The target is a MarR family transcriptional regulator from Variovorax.

Target sequence: MTMEYLRHFAEQKLPCETFAALEIDALRVLRDAELIMAFIPPQDAVGHDSVNDKSAMVLTITKKGRQALREAFQRAGITGV

Starting antibody Fv, with heavy (HC) and light (LC) chains each numbered sequentially: VH: QVQLVQSGAEVKKPGSSVKVSCKASGGDFSRSTISWVRQAPGQGLEWMGWIKPKYGKTNYAQKFQGRVIITADESSNTAYMELNSLKSEDTAVYYCAKIHRVYDDSNPYGSSDILLIWGQGTMVTVSS VL: DIVLTQTPLSLPVSLGDQASISCRSSQSVLNSNGSENLHWYLQKPGQSPKLLIYKASNRFSGVPDRFSGSGSGTDFTLKISRVEAEDLGVYFCSQVTDSIQFTFGAGTKLELK

The two are predicted to dock like this:
């Protein structure tokens, strides 16, 4: 769930942008836990401007975020050969 | 990764026009807002305008209204800035930059807009 | 139109000095939602401008804590507690309106004595 989203964004070249509501919801949880740095629209930000559709920009995965990935996924499944 | 890559340097004569390109990658170009900013040699930054490709919506700085045309081609993820009736004072580096909104966590109205991702710049020289 | 006046325009320093740059707006940059719509960019030699401080006082990702922004309404300051060689370049303040129009200060060139 939320940790799977952290893994997904850790695999992307940053900065990266998402307009997907489920991803944005997960990013709020991850930012609040200090696992990422990102610019994220608030949950209730609807239709107040015409400059952008609502999007989040993921800037970096924090040191805490990378540690959390190690603890959650153990890395063993990634080495695959 | 969101990136902007601009066309190469141009030399133009007074009275002509220039069209600079800005190719976007690593994001959703149609939903982005692409701005143009110029910088004369040794001078500060001047905002020229922006476009949101999805709606074809543009906004121009008053100084450039009537002289600048900003367009977008969604099929190539490319924004264009065309400046007409060039004069020597139009000699500058022209940047494209992607606008992004920054928000307060607890107040959806506590937002602002920044120029977050910048192209490398395109030198346009206007000389007789 | 909102005019941003930066002082000084040139700021010669030695490495390790403190530096202070002022940006004064002709009108309040407080938007209708209470946010200070004033931002700082650094343009290093030969590079595009990069965001440094947003909404008066928020450091952008990766910006060292020796940089701090302060101020409200019309009067804003950027401070560097100990200047390093990588800090040299031109600093611009910028404002954005509720209708998403930008203006910039003239810039402050931070350079070695």
């Amino acid at each position: 769930m939320t940790m799977e989203y952290l893994r997904h964004f850790a695999e992307q070249k940053l900065p990266c942008e998402t307009f997907a509501a489920l991803e944005i919801d997960a990013l709020r949880v991850l930012r609040d836990a200090e696992l990422i740095m990102a610019f994220i629209p608030p949950q209730d930000a609807v239709g107040h401007d015409s400059v952008n559709d609502k999007s989040a920009m993921v800037l970096t995965i924090t040191k805490k975020g990378r540690q959390a990935l190690r603890e959650a996924f153990q890395r063993a499944g990634i080495t695959g050969v | 990764q969101v990136q902007l890559v601009q066309s190469g340097a141009e030399v133009k004569k007074p009275g002509s026009s220039v069209k600079v390109s800005c190719k976007a990658s690593g994001g959703d170009f149609s939903r982005s807002t692409i701005s143009w900013v110029r910088q004369a040699p040794g001078q500060g930054l001047e905002w020229m305008g922006w476009i949101k490709p999805k709606y074809g919506k543009t906004n121009y700085a008053q100084k450039f209204q009537g002289r600048v045309i900003i367009t977008a081609d969604e099929s190539s993820n490319t924004a264009y800035m065309e400046l007409n009736s060039l004069k020597s004072e139009d000699t500058a580096v022209y940047y494209c930059a992607k606008i992004h909104r920054v928000y307060d966590d607890s107040n959806p109205y506590g937002s602002s807009d920044i120029l977050l991702i910048w192209g490398q710049g395109t030198m346009v020289t206007v000389s007789s | 139109d909102i005019v941003l006046t930066q002082t000084p325009l040139s700021l010669p320093v030695s490495l390790g000095d403190q530096a202070s740059i002022s940006c004064r707006s002709s009108q309040s940059v407080l938007n209708s939602n209470g946010s200070e719509n004033l931002h700082w960019y650094l343009q290093k030699p030969g590079q595009s401008p990069k965001l440094l401080i947003y909404k008066a006082s928020n450091r952008f990702s990766g910006v060292p804590d020796r940089f701090s922004g302060s101020g409200s309404g019309t009067d804003f300051t950027l401070k560097i507690s100990r200047v390093e060689a990588e800090d040299l370049g031109v600093y611009f303040c910028s404002q954005v309106t509720d209708s998403i129009q930008f203006t910039f200060g003239a810039g402050t060139k931070l350079e070695l004595k």

All structures and binding changes here are computed predictions, not laboratory measurements.

Problem: HC R101 grazes target F39 and N52, while LC N37 makes no lasting contact. How is predicted binding affected by HC R101P/LC N37S?

Solution: Positively, and this mutant becomes the best design so far. HC P101 grazes target F39, and LC S37 stays clear. HC Y103 gains target F39 and HC Y109 gains target P42 and D44, though HC D105 loses its salt bridge to target R31. Proline may favorably stiffen CDR-H3, but neither change is tested alone.

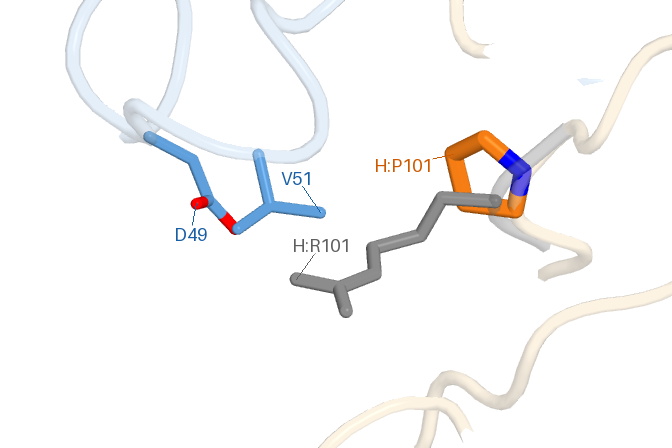
HC R101P, with the old side chain gray, the new one orange, and target D49 and V51 blue. In every panel, a dashed line is a polar contact in that particular model; the text follows the consensus of the predictions, so the two can differ.

Problem: HC Y103 lies against target F39, I40, P41 and P42, and LC Y54 against target F39. Does HC Y103E/LC Y54R leave predicted affinity intact?

Solution: No, it drops, and both tyrosines stay. HC E103 pairs with target R31 but retains only I40 of its old partners, while LC R54 still meets target F39. Charged side chains probably suit this nonpolar patch less than rings do.

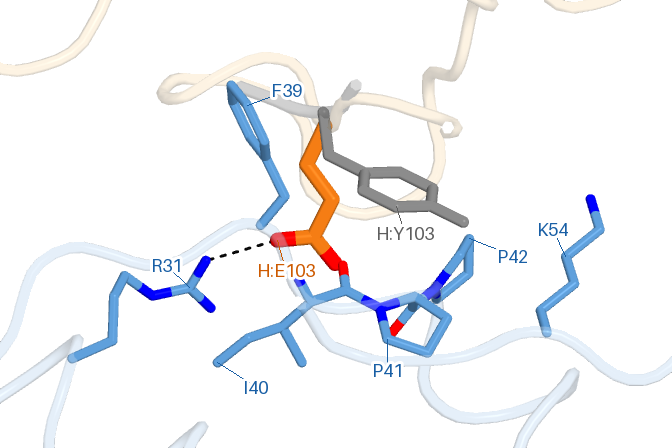
HC Y103E with target R31, F39, I40, P41 and P42.

Problem: HC T33 hydrogen-bonds to the target V51 backbone, and HC L116 touches target F39 and M57. Is modelled binding weaker or stronger with HC T33N/L116F?

Solution: Neither, and the mutant is set aside. HC N33 loses contact, and HC F116 meets target P15 and M57. HC Q1 and V2 lose backbone hydrogen bonds, so gains and losses may cancel.

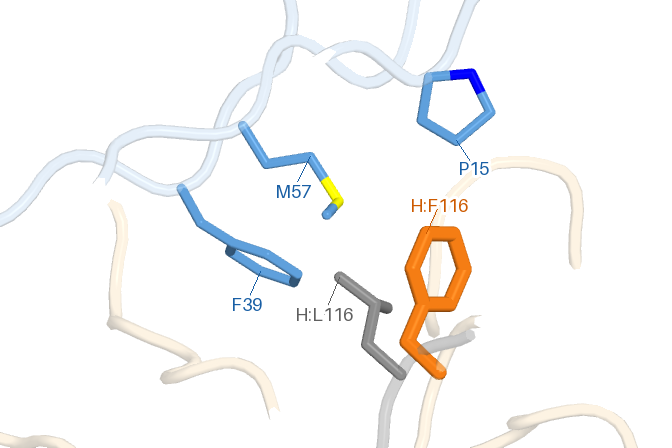
HC L116F with target P15, F39 and M57.

Problem: HC K52, in CDR-H2, touches target V51, hydrogen-bonds to its backbone and forms a salt bridge with target D53. Is the HC K52Y mutant predicted to bind more strongly?

Solution: No, it appears to bind far more weakly and is dropped. No reliable pose emerges, so contacts cannot explain the loss. The ring may simply be too bulky here.

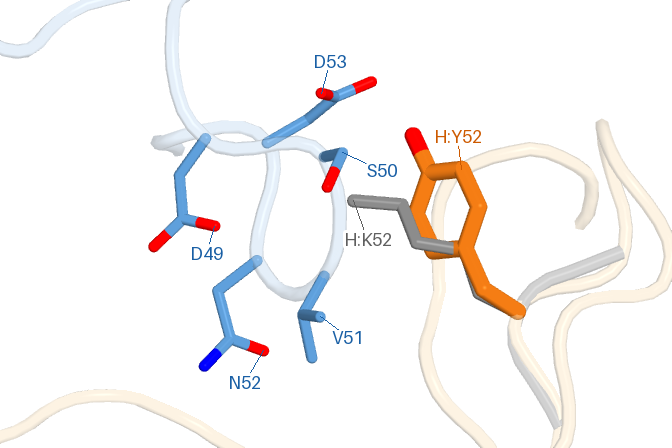
HC K52Y laid onto the earlier design's pose, with target V51, N52 and D53.

Problem: HC D113 brushes target N52, and HC L116 rests on target F39 and M57. How is predicted binding affected by HC D113I/L116Y?

Solution: Negatively, so neither change is kept. HC I113 has no stable partner. HC Y116 trades target F39 for P15, bonding to its backbone, while HC Q1 and V2 lose hydrogen bonds to that stretch. Tyrosine may displace the HC N-terminus, though removing the aspartate could also matter.

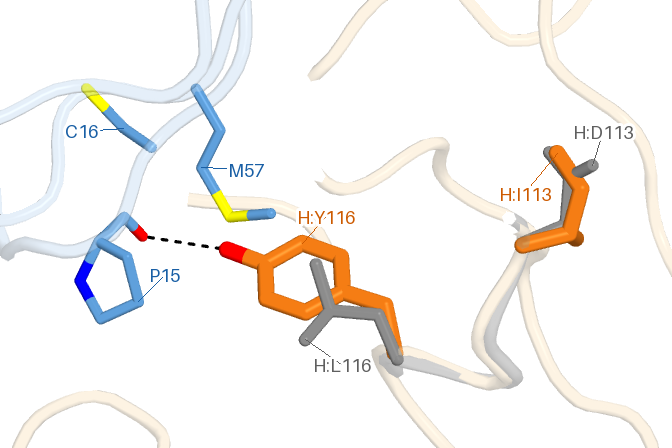
HC D113I/L116Y with target P15, C16 and M57, the old binder laid onto the new pose.

Problem: HC K52 engages target V51 and D53. Does HC K52N leave predicted affinity intact?

Solution: Yes, it is intact, though without a gain the lysine stays. HC N52 hydrogen-bonds to target N52 instead. The salt bridge thus seems dispensable, and a small polar residue apparently fits where tyrosine does not.

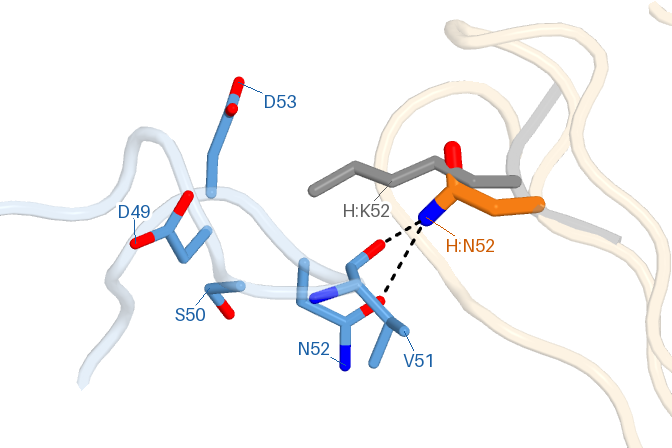
HC K52N with target V51, N52 and D53.

Problem: HC D105 skims target R31, and LC S61 touches target L59. Weaker or stronger: predicted binding with HC D105W/LC S61E?

Solution: Neither, so the best design so far stands. HC W105 lies against target R31 and D32, and LC E61 against target M37, L59 and T60. The cost of shielding charged groups from water may offset the added contact.

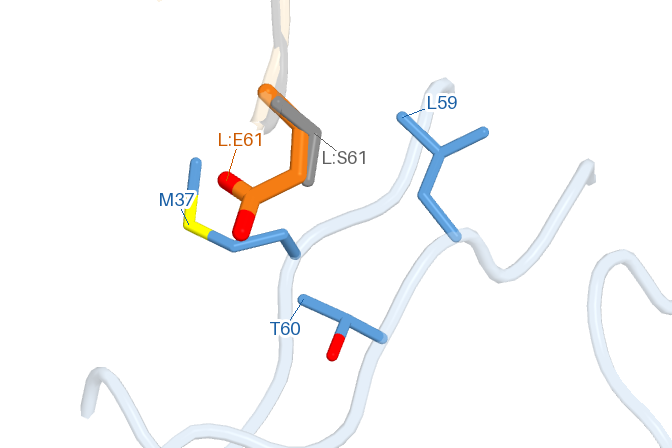
LC S61E with target M37, L59 and T60.

Problem: LC I100, in CDR-L3, touches target V51. Is the LC I100L mutant predicted to bind more strongly?

Solution: Yes, it appears to, and the change is carried forward. LC L100 has no lasting contact, HC T33 and K52 lose interactions around target V51 and D53, and HC D105 settles against target R31. These contacts do not readily explain the gain.

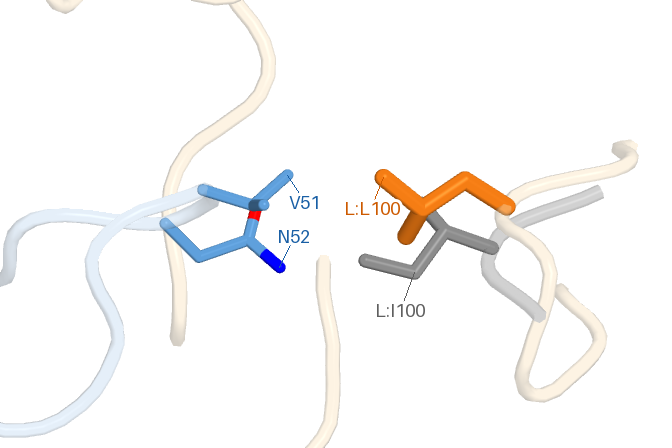
LC I100L with target V51 and N52.

Problem: LC L30, in CDR-L1, has no consistent partner on the target. How is predicted binding affected by LC L30V?

Solution: It isn't, really, and leucine stays. Valine makes no lasting contact either, which probably explains the indifference.

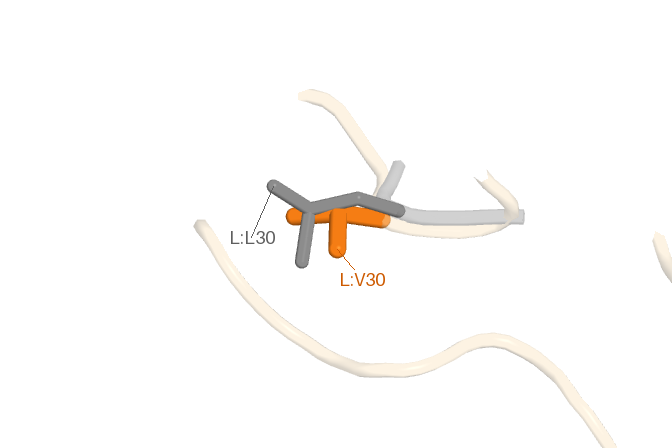
LC L30V, with no target residue close enough to draw.

Problem: HC Y103 spans target F39 through P42, and LC Y54 meets target F39. Does HC Y103N/LC Y54P leave computed affinity intact?

Solution: No, it drops, and the mutant is discarded. The pose shifts: HC N103 touches target I40 and P42, bonding to the I40 backbone, while LC P54 loses contact and HC Y109 loses its packing. Removing both rings from target F39 is a plausible cause, and proline may also distort the framework.

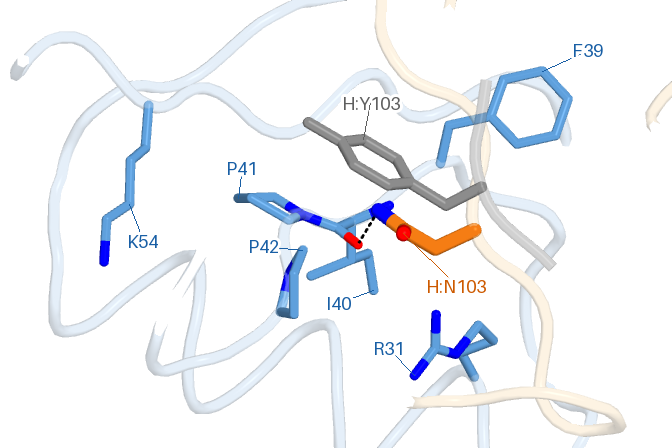
HC Y103N with target F39, I40, P41 and P42.

Problem: HC V102 sits against target F39, and HC D105 now touches target R31 and forms a salt bridge with it. Weaker or stronger: predicted binding with HC V102L/D105S?

Solution: Much weaker, so both changes are dropped. HC L102 still meets target F39, but HC S105 loses contact. Crowding by leucine or letting go of target R31 could be responsible, and this mutant cannot separate them.

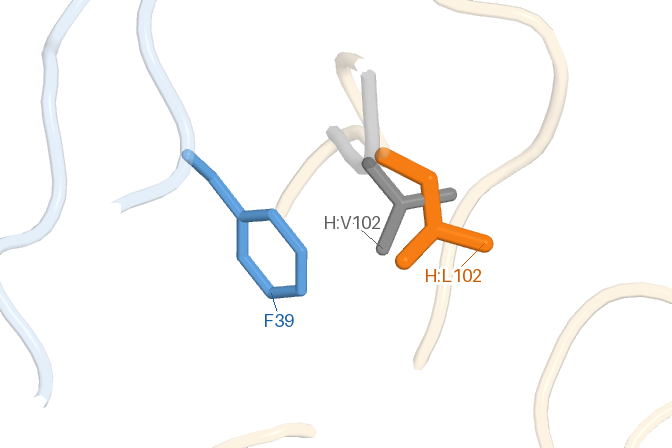
HC V102L with target F39.

Problem: HC Y103 covers target F39 through P42. Is the HC Y103V mutant predicted to bind more strongly?

Solution: No, it appears to bind more weakly, and tyrosine stays. Valine reaches only target P42, and HC P108 and Y109 lose their hold on that residue, although HC S111 gains it. The large ring probably both covers the patch and supports its own loop.

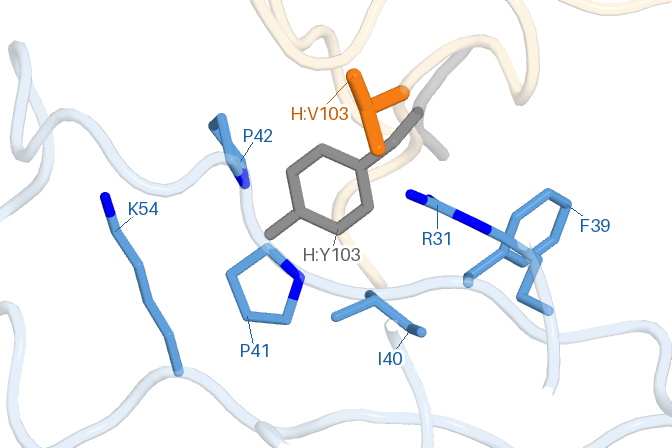
HC Y103V with target F39, I40, P41 and P42.

Problem: HC L116 contacts target F39 and M57, and LC S61 contacts target M37 and L59. How is predicted binding affected by HC L116V/LC S61R?

Solution: Negatively, and neither change is kept. HC V116 retains only target M57. LC R61 keeps target L59 and bonds to the target L14 backbone, but loses M37. Thinner nonpolar packing may be the cause, through either change.

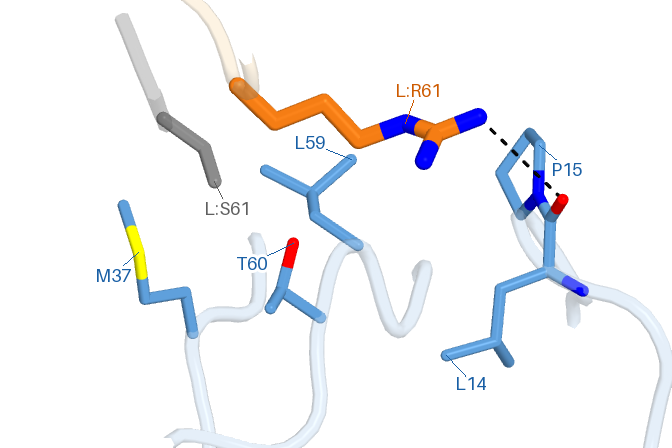
LC S61R with target L14, M37 and L59.

Problem: HC Y103 rests along target F39 through P42. Does HC Y103H leave predicted affinity intact?

Solution: No, it drops, so tyrosine remains. Histidine touches only target P41 and P42, and HC Y109 loses its hydrogen bond to target D44. A smaller, more polar ring seems unable to span the patch.

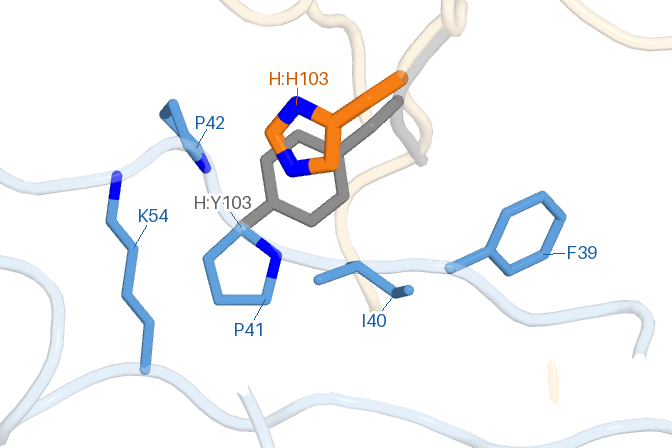
HC Y103H with target F39, I40, P41 and P42.

Problem: HC Y55, in CDR-H2, leans on target V51. Weaker or stronger: modelled binding with HC Y55F?

Solution: Stronger, making this the best design so far. HC F55 still meets target V51, while HC K54 loses a salt bridge to target D53. A ring without the hydroxyl may better suit the nonpolar valine.

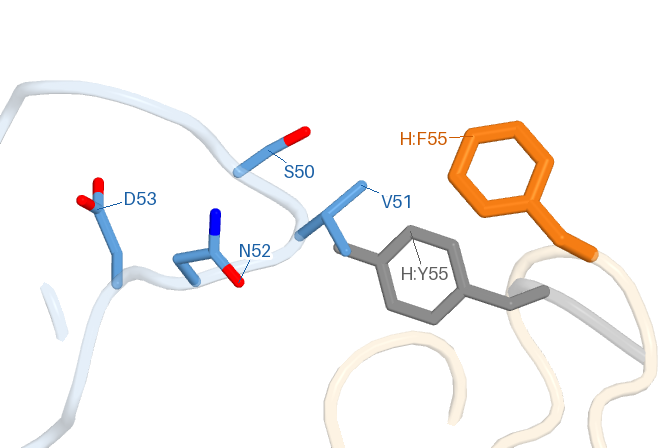
HC Y55F with target S50, V51, N52 and D53.

Problem: HC S106 and G110, in CDR-H3, make no lasting target contact. Is the HC S106Y/G110A mutant predicted to bind more strongly?

Solution: Yes, it appears to, and both changes are kept. Neither new residue engages the target, so contacts do not explain the gain. Replacing glycine might steady the loop, but neither change can be credited alone.

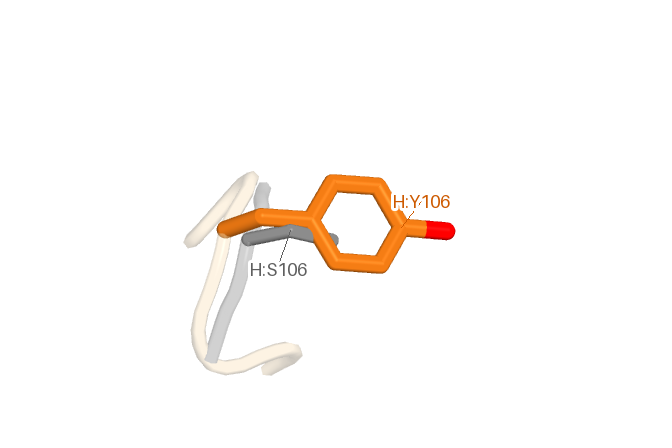
HC S106Y, with no target residue close enough to draw.

The best design overall carries HC Y55F/R101P/S106Y/G110A and LC N37S/I100L. It is predicted to bind far better than the starting design, and its interface is modelled with confidence.

Final sequence: VH: QVQLVQSGAEVKKPGSSVKVSCKASGGDFSRSTISWVRQAPGQGLEWMGWIKPKFGKTNYAQKFQGRVIITADESSNTAYMELNSLKSEDTAVYYCAKIHPVYDDYNPYASSDILLIWGQGTMVTVSS VL: DIVLTQTPLSLPVSLGDQASISCRSSQSVLNSNGSESLHWYLQKPGQSPKLLIYKASNRFSGVPDRFSGSGSGTDFTLKISRVEAEDLGVYFCSQVTDSLQFTFGAGTKLELK

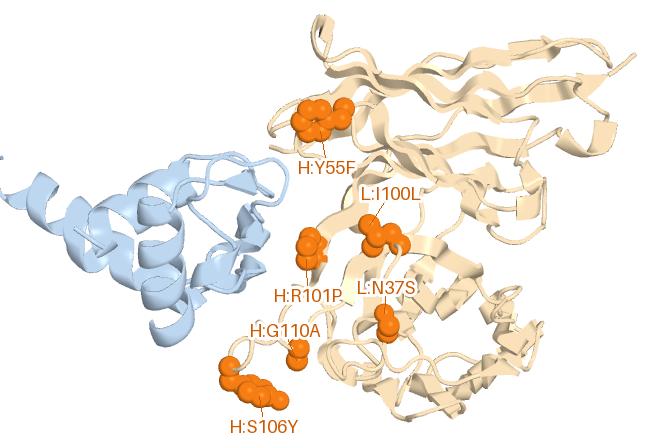
The final complex, with the target pale blue, the binder pale orange and side chains that differ from the start as orange spheres.

The predictions favor a binder that covers the target's nonpolar surface. Target F39 is surrounded by HC V102, Y103 and L116 and LC Y54 and F60, with HC L116 also reaching target M57 and LC F60 target L59. Tyrosine is preferred at HC 103, where it spans target F39 through P42, and no mutant replacing leucine at HC 116 improves predicted binding. Beside target V51, phenylalanine is favored at HC 55.

Around this core, the favored design keeps backbone hydrogen bonds from HC Q1 and V2 to target K13 through P15, a salt bridge from HC K98 to target E17, a hydrogen bond from HC Y109 to target D44, and HC D105 against target R31. Its gains come mostly from loop positions with little direct contact. The predictions argue against smaller or charged residues at HC 103 and tyrosine at HC 52 and, on the evidence of paired changes only, against replacing LC Y54, shortening HC L116 or combining HC V102L/D105S.